# Antibody Fv variants against a winged helix-turn-helix regulator

The target was a winged helix-turn-helix transcriptional regulator from the Terrabacteria group.

Target sequence: MNDEFFQALASPYRREIIRLLKQKSLNAGEIASHFTISKPSVSRHLEVLRQAELVTVERRGTQLIYSVNLTVLQEMGMELIELVSTKERVSNEP

Starting Fv, numbered sequentially along each chain: VH: QVQLQESGPGLVKPSQTLSLTCSFSGFSLSTSPFIAGWIRQPSGKGLEWLAHINYKDKKGYNPSLKSRLTISKDTSKNQVSLKITSVTAADTAVYFCAHNEQETSDKEYWGQGTLVTVSS VL: DIQMTQSTSSLSASVGDRVTITCRASQSIEDELNWYQQKPGKAVKLLIYYADDLQSGVPSRFSGSGSGTDYTLTISSLQQEDFATYFCQQEKDYPHTFGQGTKLEIK

A model of the two together, with the target as the first chain:
């Protein structure tokens, strides 16, 4: 279990950012338009997600385009399933 | 220069709907990535956030009041409005509107407030 | 709801004093905290956002600090125009709740 992963998902804003990026890669302004956060803070949320490896960033010209790191999200989801399982950790699958 | 002016009824009877309008000058709601909102302050008490709306019509409401609140915008009139249904004496307050440009500015502007009294 | 507590409701000080005003959240708010100044009959002014970012045009004698649940607003050398009520507000989660305010009065 990665504490950084759980802390990154402890914000309702960051959870919604993940949901948005699962649908489509976006820049920070496009992400911000989905919220009523009144202060410039989306880039700070994106950095928390990036440090937890839940999003990746790609430069396209003058813009930074964010995408969900679905592999990391799926791996952590499987770890949660294993945590609540009554069986031991002997899976041949990721 | 950006200015906000609240407009409201002054006096409202219990159970009626309170309607408030915030008018903007020095700034156009139709051309900006704005976010606007409503905050109230009962006499001698603290501030209570009510609702926000942004230029893409994304809305946020105070959950304890959500069933009674409606925020809307009219960009052609350069206005943001709030309705509160089924008012009681607890809704007596000074009502403020406030504005930012989302992610492009750290400037925040508030109106001077309008008093609304709920009394029978 | 995240509750914001300003333990001091009223504070007396003189021009030139260093003043601190505290604000505590009922849970971690990850620096998503704003400070506002309110004077009677005047529009409310944002001073500090994101715990320590000074809004453009606010005098440098104002500063914010803190993390997690505990935050402070500092006025390094109090001026005549700084006598007002000060509110903190969190934007970590809805509803965006305010502290009850700290009134800064002339001694």

All structures and outcomes here were computed predictions, not laboratory measurements.

## 1. Heavy Q to S at position 102

In the starting design, the first parent, heavy Q102 in CDR-H3 hydrogen-bonded to the backbone of target A32, F35 and I37. The swap to serine was inferior by the score. No reliable binding mode emerged, probably because serine was too short to bridge those groups.

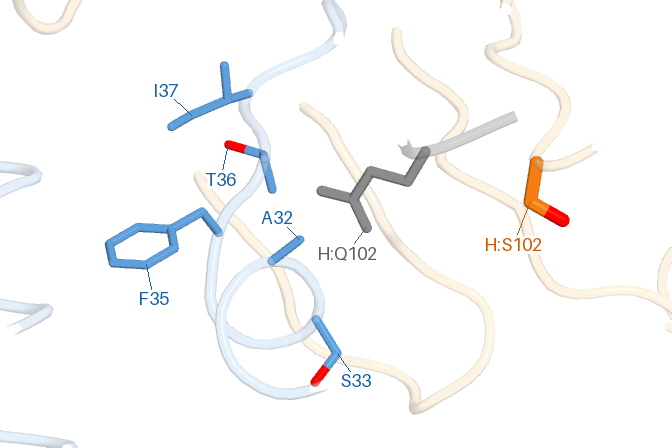
Heavy Q to S at position 102, overlaid on the parent's pose, with the old side chain gray, the new one orange and target residues, including A32, F35 and I37, blue. Dashes in these pictures mark polar contacts in a single prediction; some don't hold up in repeat predictions, and the text doesn't count them.

## 2. Light Y to D at position 50

Light Y50 in CDR-L2 rested against target S41 and R44. Aspartate was expected to enhance affinity, and this variant became the parent. D50 touched target P40, while heavy S105 gained a hydrogen bond to the target S38 backbone. Several other contacts shifted too, leaving the cause of the gain unclear.

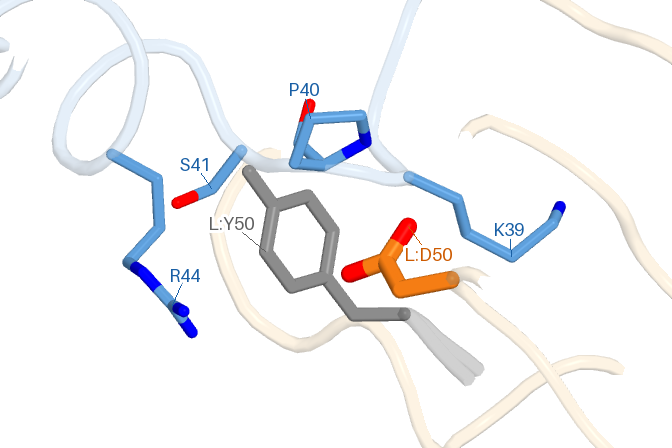
Light Y to D at position 50, with target P40, S41 and R44.

## 3. Heavy N to L at position 54

Heavy N54 in CDR-H2 formed hydrogen bonds with the backbone of target S33 and F35. By the score, leucine was far inferior. The complex became uncertain, plausibly because leucine, although similar in size, lacks the amide for those bonds.

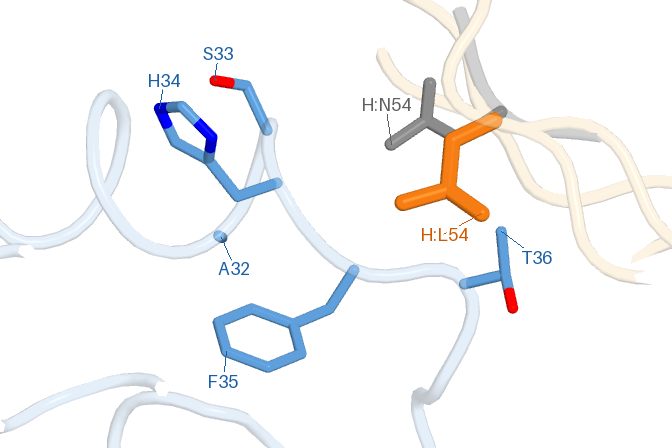
Heavy N to L at position 54, overlaid on the parent's pose, with target S33 and F35.

## 4. Heavy N to D at position 100

Heavy N100 in CDR-H3 only grazed target S38 and K39. This swap was expected to reduce affinity sharply. The Fv could not be placed reliably. Such faint contacts did not explain the loss, though an added charge may have been poorly tolerated in an already acidic loop.

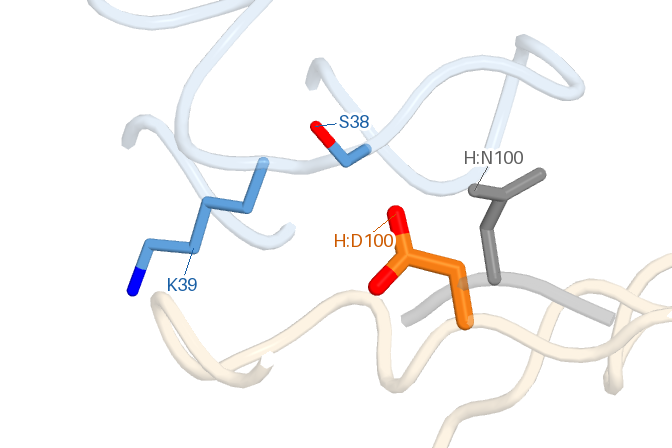
Heavy N to D at position 100, with target S38 and K39.

## 5. Light D to V at position 93

In CDR-L3, light D93 lay against target P12. The valine variant was inferior to the parent by the score. V93 still touched P12, and the heavy chain both gained and lost contacts, so no clear cause stood out.

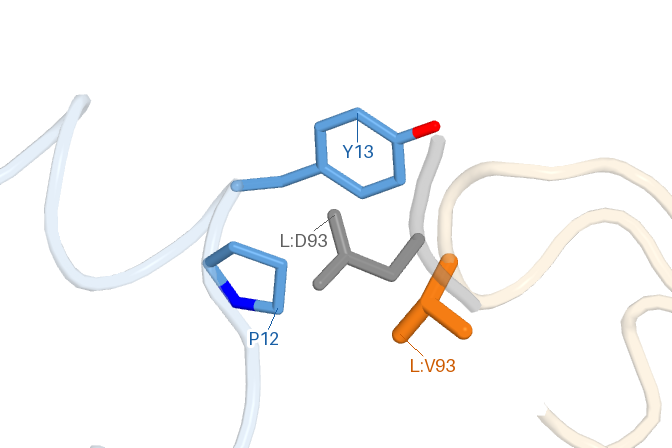
Light D to V at position 93, with target P12 and Y13.

## 6. Light E to D at position 30

Light E30 in CDR-L1 formed a salt bridge with target R14. A large reduction in affinity was expected from aspartate. The prediction gave no dependable complex, suggesting that the same charge on a shorter side chain could not reach the arginine.

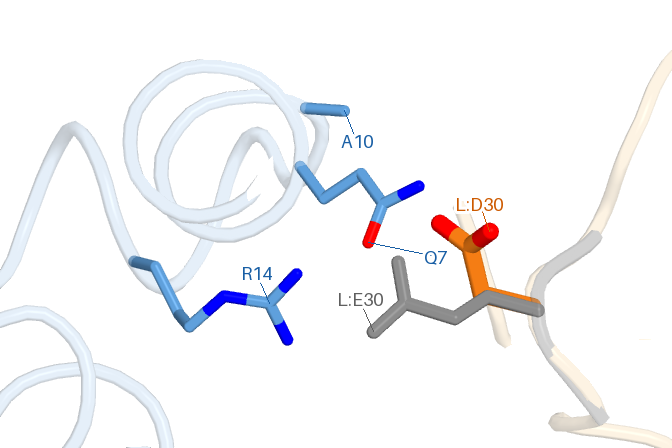
Light E to D at position 30, overlaid on the parent's pose, with target Q7, A10 and R14.

## 7. Heavy Y to H at position 55

Heavy Y55 in CDR-H2 made only glancing contact with target G29 and S33. Histidine was about level by the score, and the parent stayed. H55 also just brushed S33, consistent with a peripheral position where either ring contributed little.

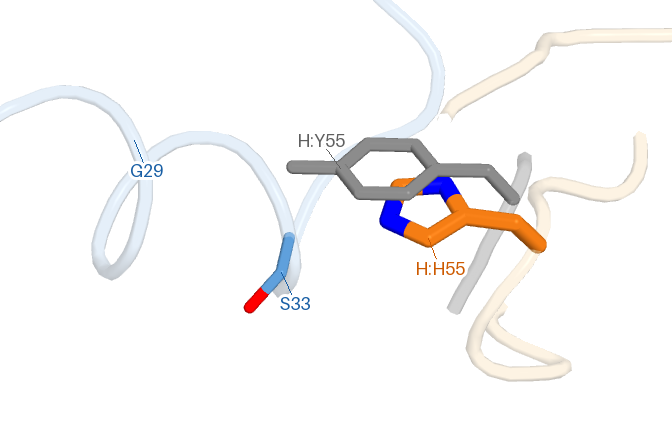
Heavy Y to H at position 55, with target G29 and S33.

## 8. Heavy Q to K at position 102

In this parent, heavy Q102 touched target A32 and hydrogen-bonded to its backbone. Lysine was far inferior by the score. As with serine, the binding mode was unresolved. Length alone seemed insufficient, pointing to a need for the amide, which both donates and accepts hydrogen bonds.

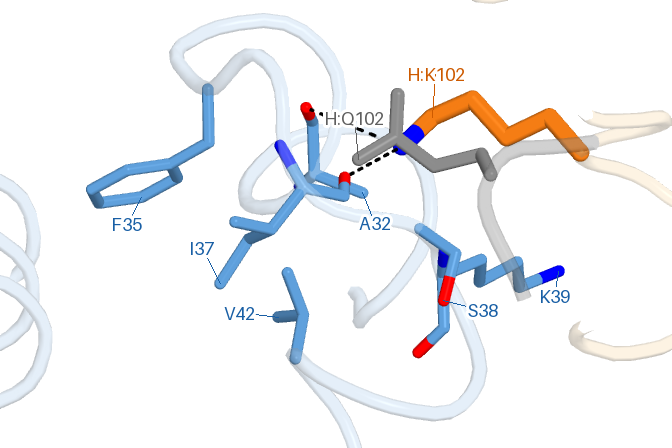
Heavy Q to K at position 102, with target A32, F35, I37 and K39.

## 9. Light Y to S at position 94

Light Y94 in CDR-L3 hydrogen-bonded to target T36. The swap was expected to reduce affinity greatly. No trustworthy arrangement was found. Serine kept a hydroxyl but presumably could not carry it to T36 without the ring.

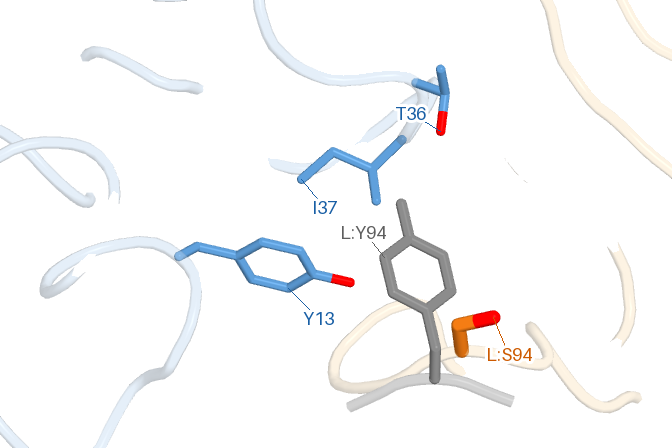
Light Y to S at position 94, with target Y13, T36 and I37.

## 10. Heavy I to T at position 35

Heavy I35 in CDR-H1 nestled against target T36, I37 and S38. The score rated threonine far inferior. The Fv had no well-defined placement, perhaps because a smaller, more polar side chain supported this target loop poorly.

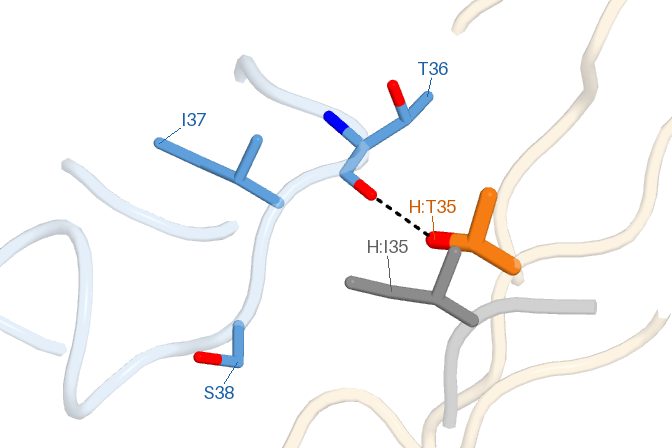
Heavy I to T at position 35, with target T36, I37 and S38.

## 11. Heavy E to Y at position 103

Heavy E103 in CDR-H3 hydrogen-bonded to the backbone of target V42 and S43 and to the S43 side chain. Tyrosine was expected to reduce affinity substantially. The modelled complex was unreliable. A carboxylate can accept several hydrogen bonds at once, a role the bulky, neutral ring probably could not fill.

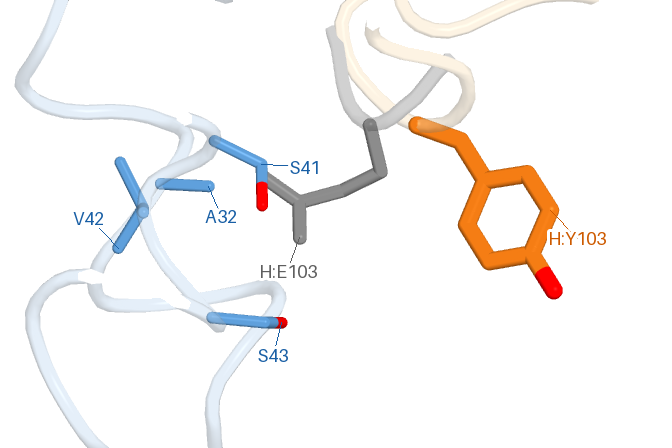
Heavy E to Y at position 103, overlaid on the parent's pose, with target S41, V42 and S43.

## 12. Light K to F at position 92

Light K92 in CDR-L3 hydrogen-bonded to the target A10 backbone and, through its own backbone, to target Y13, but sat near the positive target R14. Phenylalanine was far superior by the score and was carried forward. F92 lay against target S11 and P12, while heavy Q102 gained a backbone hydrogen bond and heavy E103 a salt bridge, both with target K39. Those two bonds had also appeared in variants 5 and 7 without a net benefit, so the new packing and relief of charge repulsion were likelier causes.

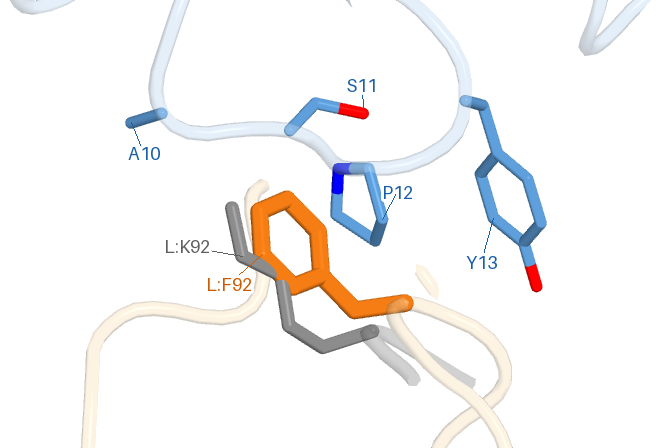
Light K to F at position 92, with target A10, S11, P12 and Y13.

## 13. Light D to N at position 50

In the new parent, light D50 formed a salt bridge with target R44. Asparagine left expected affinity essentially unchanged and was not kept. N50 hydrogen-bonded to R44 instead, suggesting that the charge was dispensable.

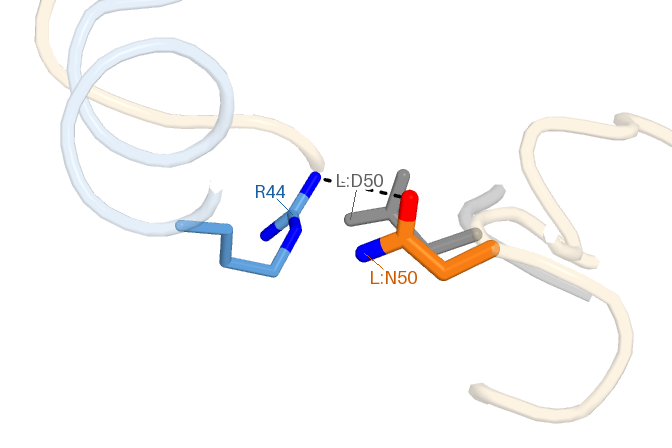
Light D to N at position 50, with target R44.

## 14. Heavy N to Y at position 54

Heavy N54 still held the backbone of target S33 and F35 through hydrogen bonds. With tyrosine, the variant was far inferior by the score. It lacked a credible binding mode, likely because the ring both removed the amide's bonds and crowded the site.

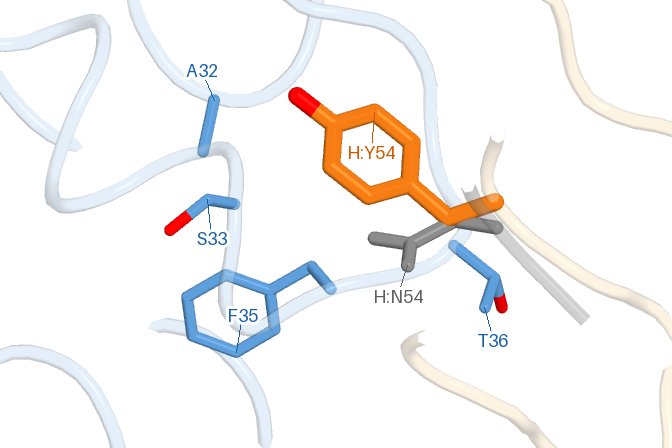
Heavy N to Y at position 54, with target S33, F35 and T36.

## 15. Heavy K to S at position 58

Heavy K58 in CDR-H2 leaned on target H34 and F35. Serine was comparable by the score, so lysine remained. S58 kept the H34 contact and hydrogen-bonded to the target S33 backbone, possibly offsetting the lost packing.

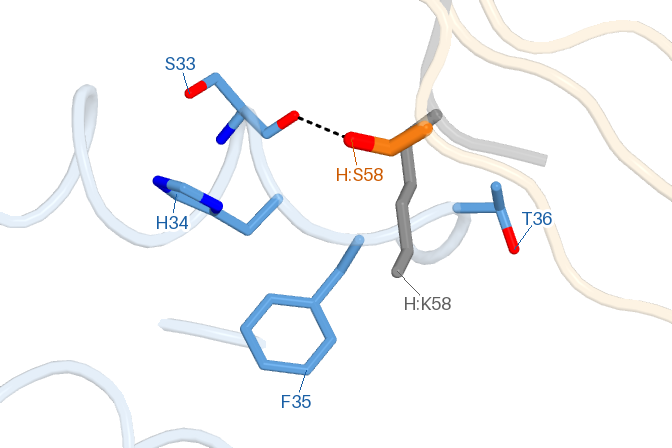
Heavy K to S at position 58, with target S33, H34 and F35.

## 16. Heavy G to D at position 60

Heavy G60 in CDR-H2 scarcely reached target T36. The swap was expected to enhance affinity and became part of the parent. D60 hydrogen-bonded to T36, which heavy K58 now also touched, while heavy K56 lost contact with target S33. The gain probably came from supplying an acceptor for the threonine hydroxyl where there had been no side chain.

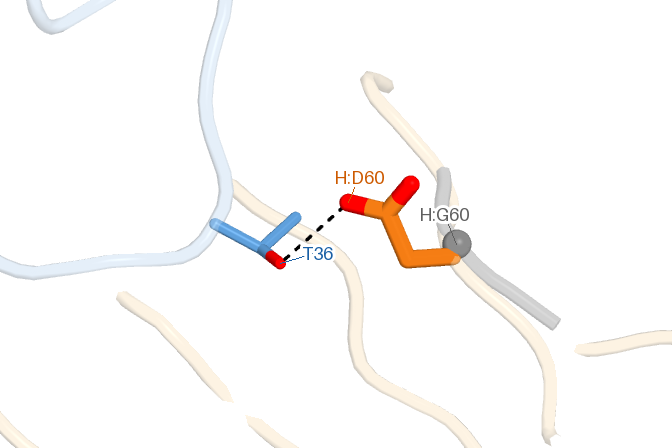
Heavy G to D at position 60, with target T36.

## 17. Light D to Y at position 50

Light D50 remained paired with target R44 in a salt bridge. Restoring tyrosine made no appreciable difference to the score, and aspartate was retained. Y50 packed against R44 instead. The advantage of aspartate in variant 2 apparently depended on the rest of the interface, which had since changed.

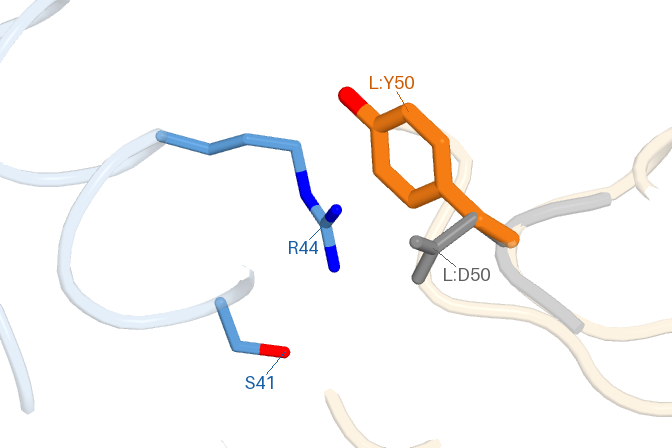
Light D to Y at position 50, with target S41 and R44.

## 18. Heavy N to V at position 54

The parent's heavy N54 again hydrogen-bonded to the backbone of target S33 and F35. Valine was expected to reduce affinity and was not adopted. V54 touched target T36 but lost both bonds. Its compactness may explain why it cost less than leucine or tyrosine had in earlier parents.

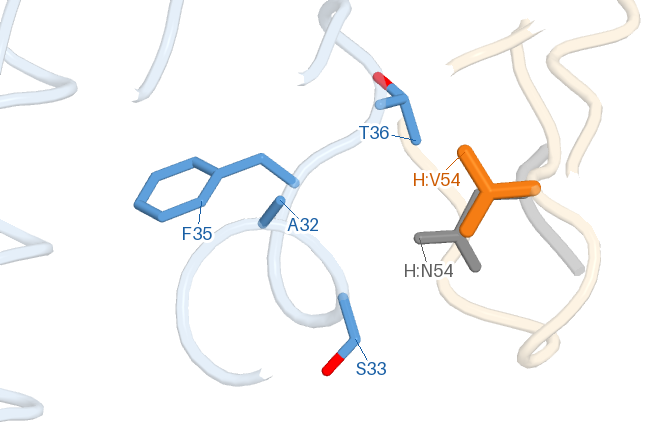
Heavy N to V at position 54, with target S33, F35 and T36.

## Final design and the target's preferences

Variant 16 was the best overall, far superior to the start by the score and with a confidently predicted interface. It combined light Y to D at position 50, light K to F at position 92 and heavy G to D at position 60.

Final sequence: VH: QVQLQESGPGLVKPSQTLSLTCSFSGFSLSTSPFIAGWIRQPSGKGLEWLAHINYKDKKDYNPSLKSRLTISKDTSKNQVSLKITSVTAADTAVYFCAHNEQETSDKEYWGQGTLVTVSS VL: DIQMTQSTSSLSASVGDRVTITCRASQSIEDELNWYQQKPGKAVKLLIYDADDLQSGVPSRFSGSGSGTDYTLTISSLQQEDFATYFCQQEFDYPHTFGQGTKLEIK

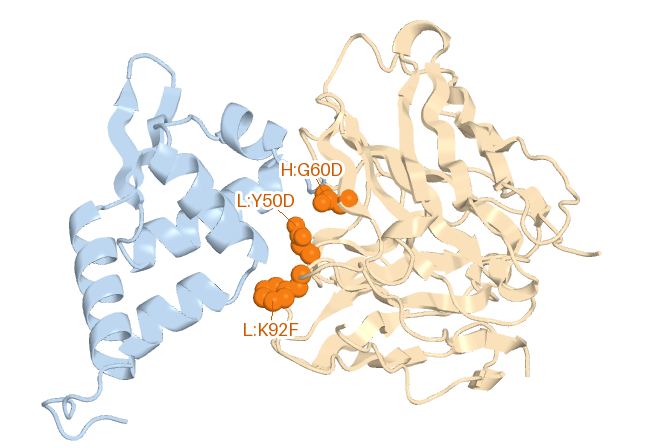
The whole final complex, with the target pale blue, the binder pale orange and side chains that differ from the start as orange spheres.

Along target A32 to S43, the predictions favored polar groups of suitable reach: amides at heavy N54 and Q102 for the target backbone, carboxylates at heavy D60 and E103 for target T36 and K39, and the hydroxyl of light Y94 for T36. Heavy I35 supplied hydrophobic packing. Around target S11 to R14, they favored an aromatic ring at light F92, aspartate over valine at light 93, and the full length of light E30.

Heavy 55 and 58 tolerated the swaps tried, as did light 50 in later parents. The predictions argued against a lysine near target R14, an acid at heavy 100, a smaller polar residue at heavy 35, a ring at heavy 103, shorter side chains at light 30 or 94, and replacing the amide at heavy 54 or 102.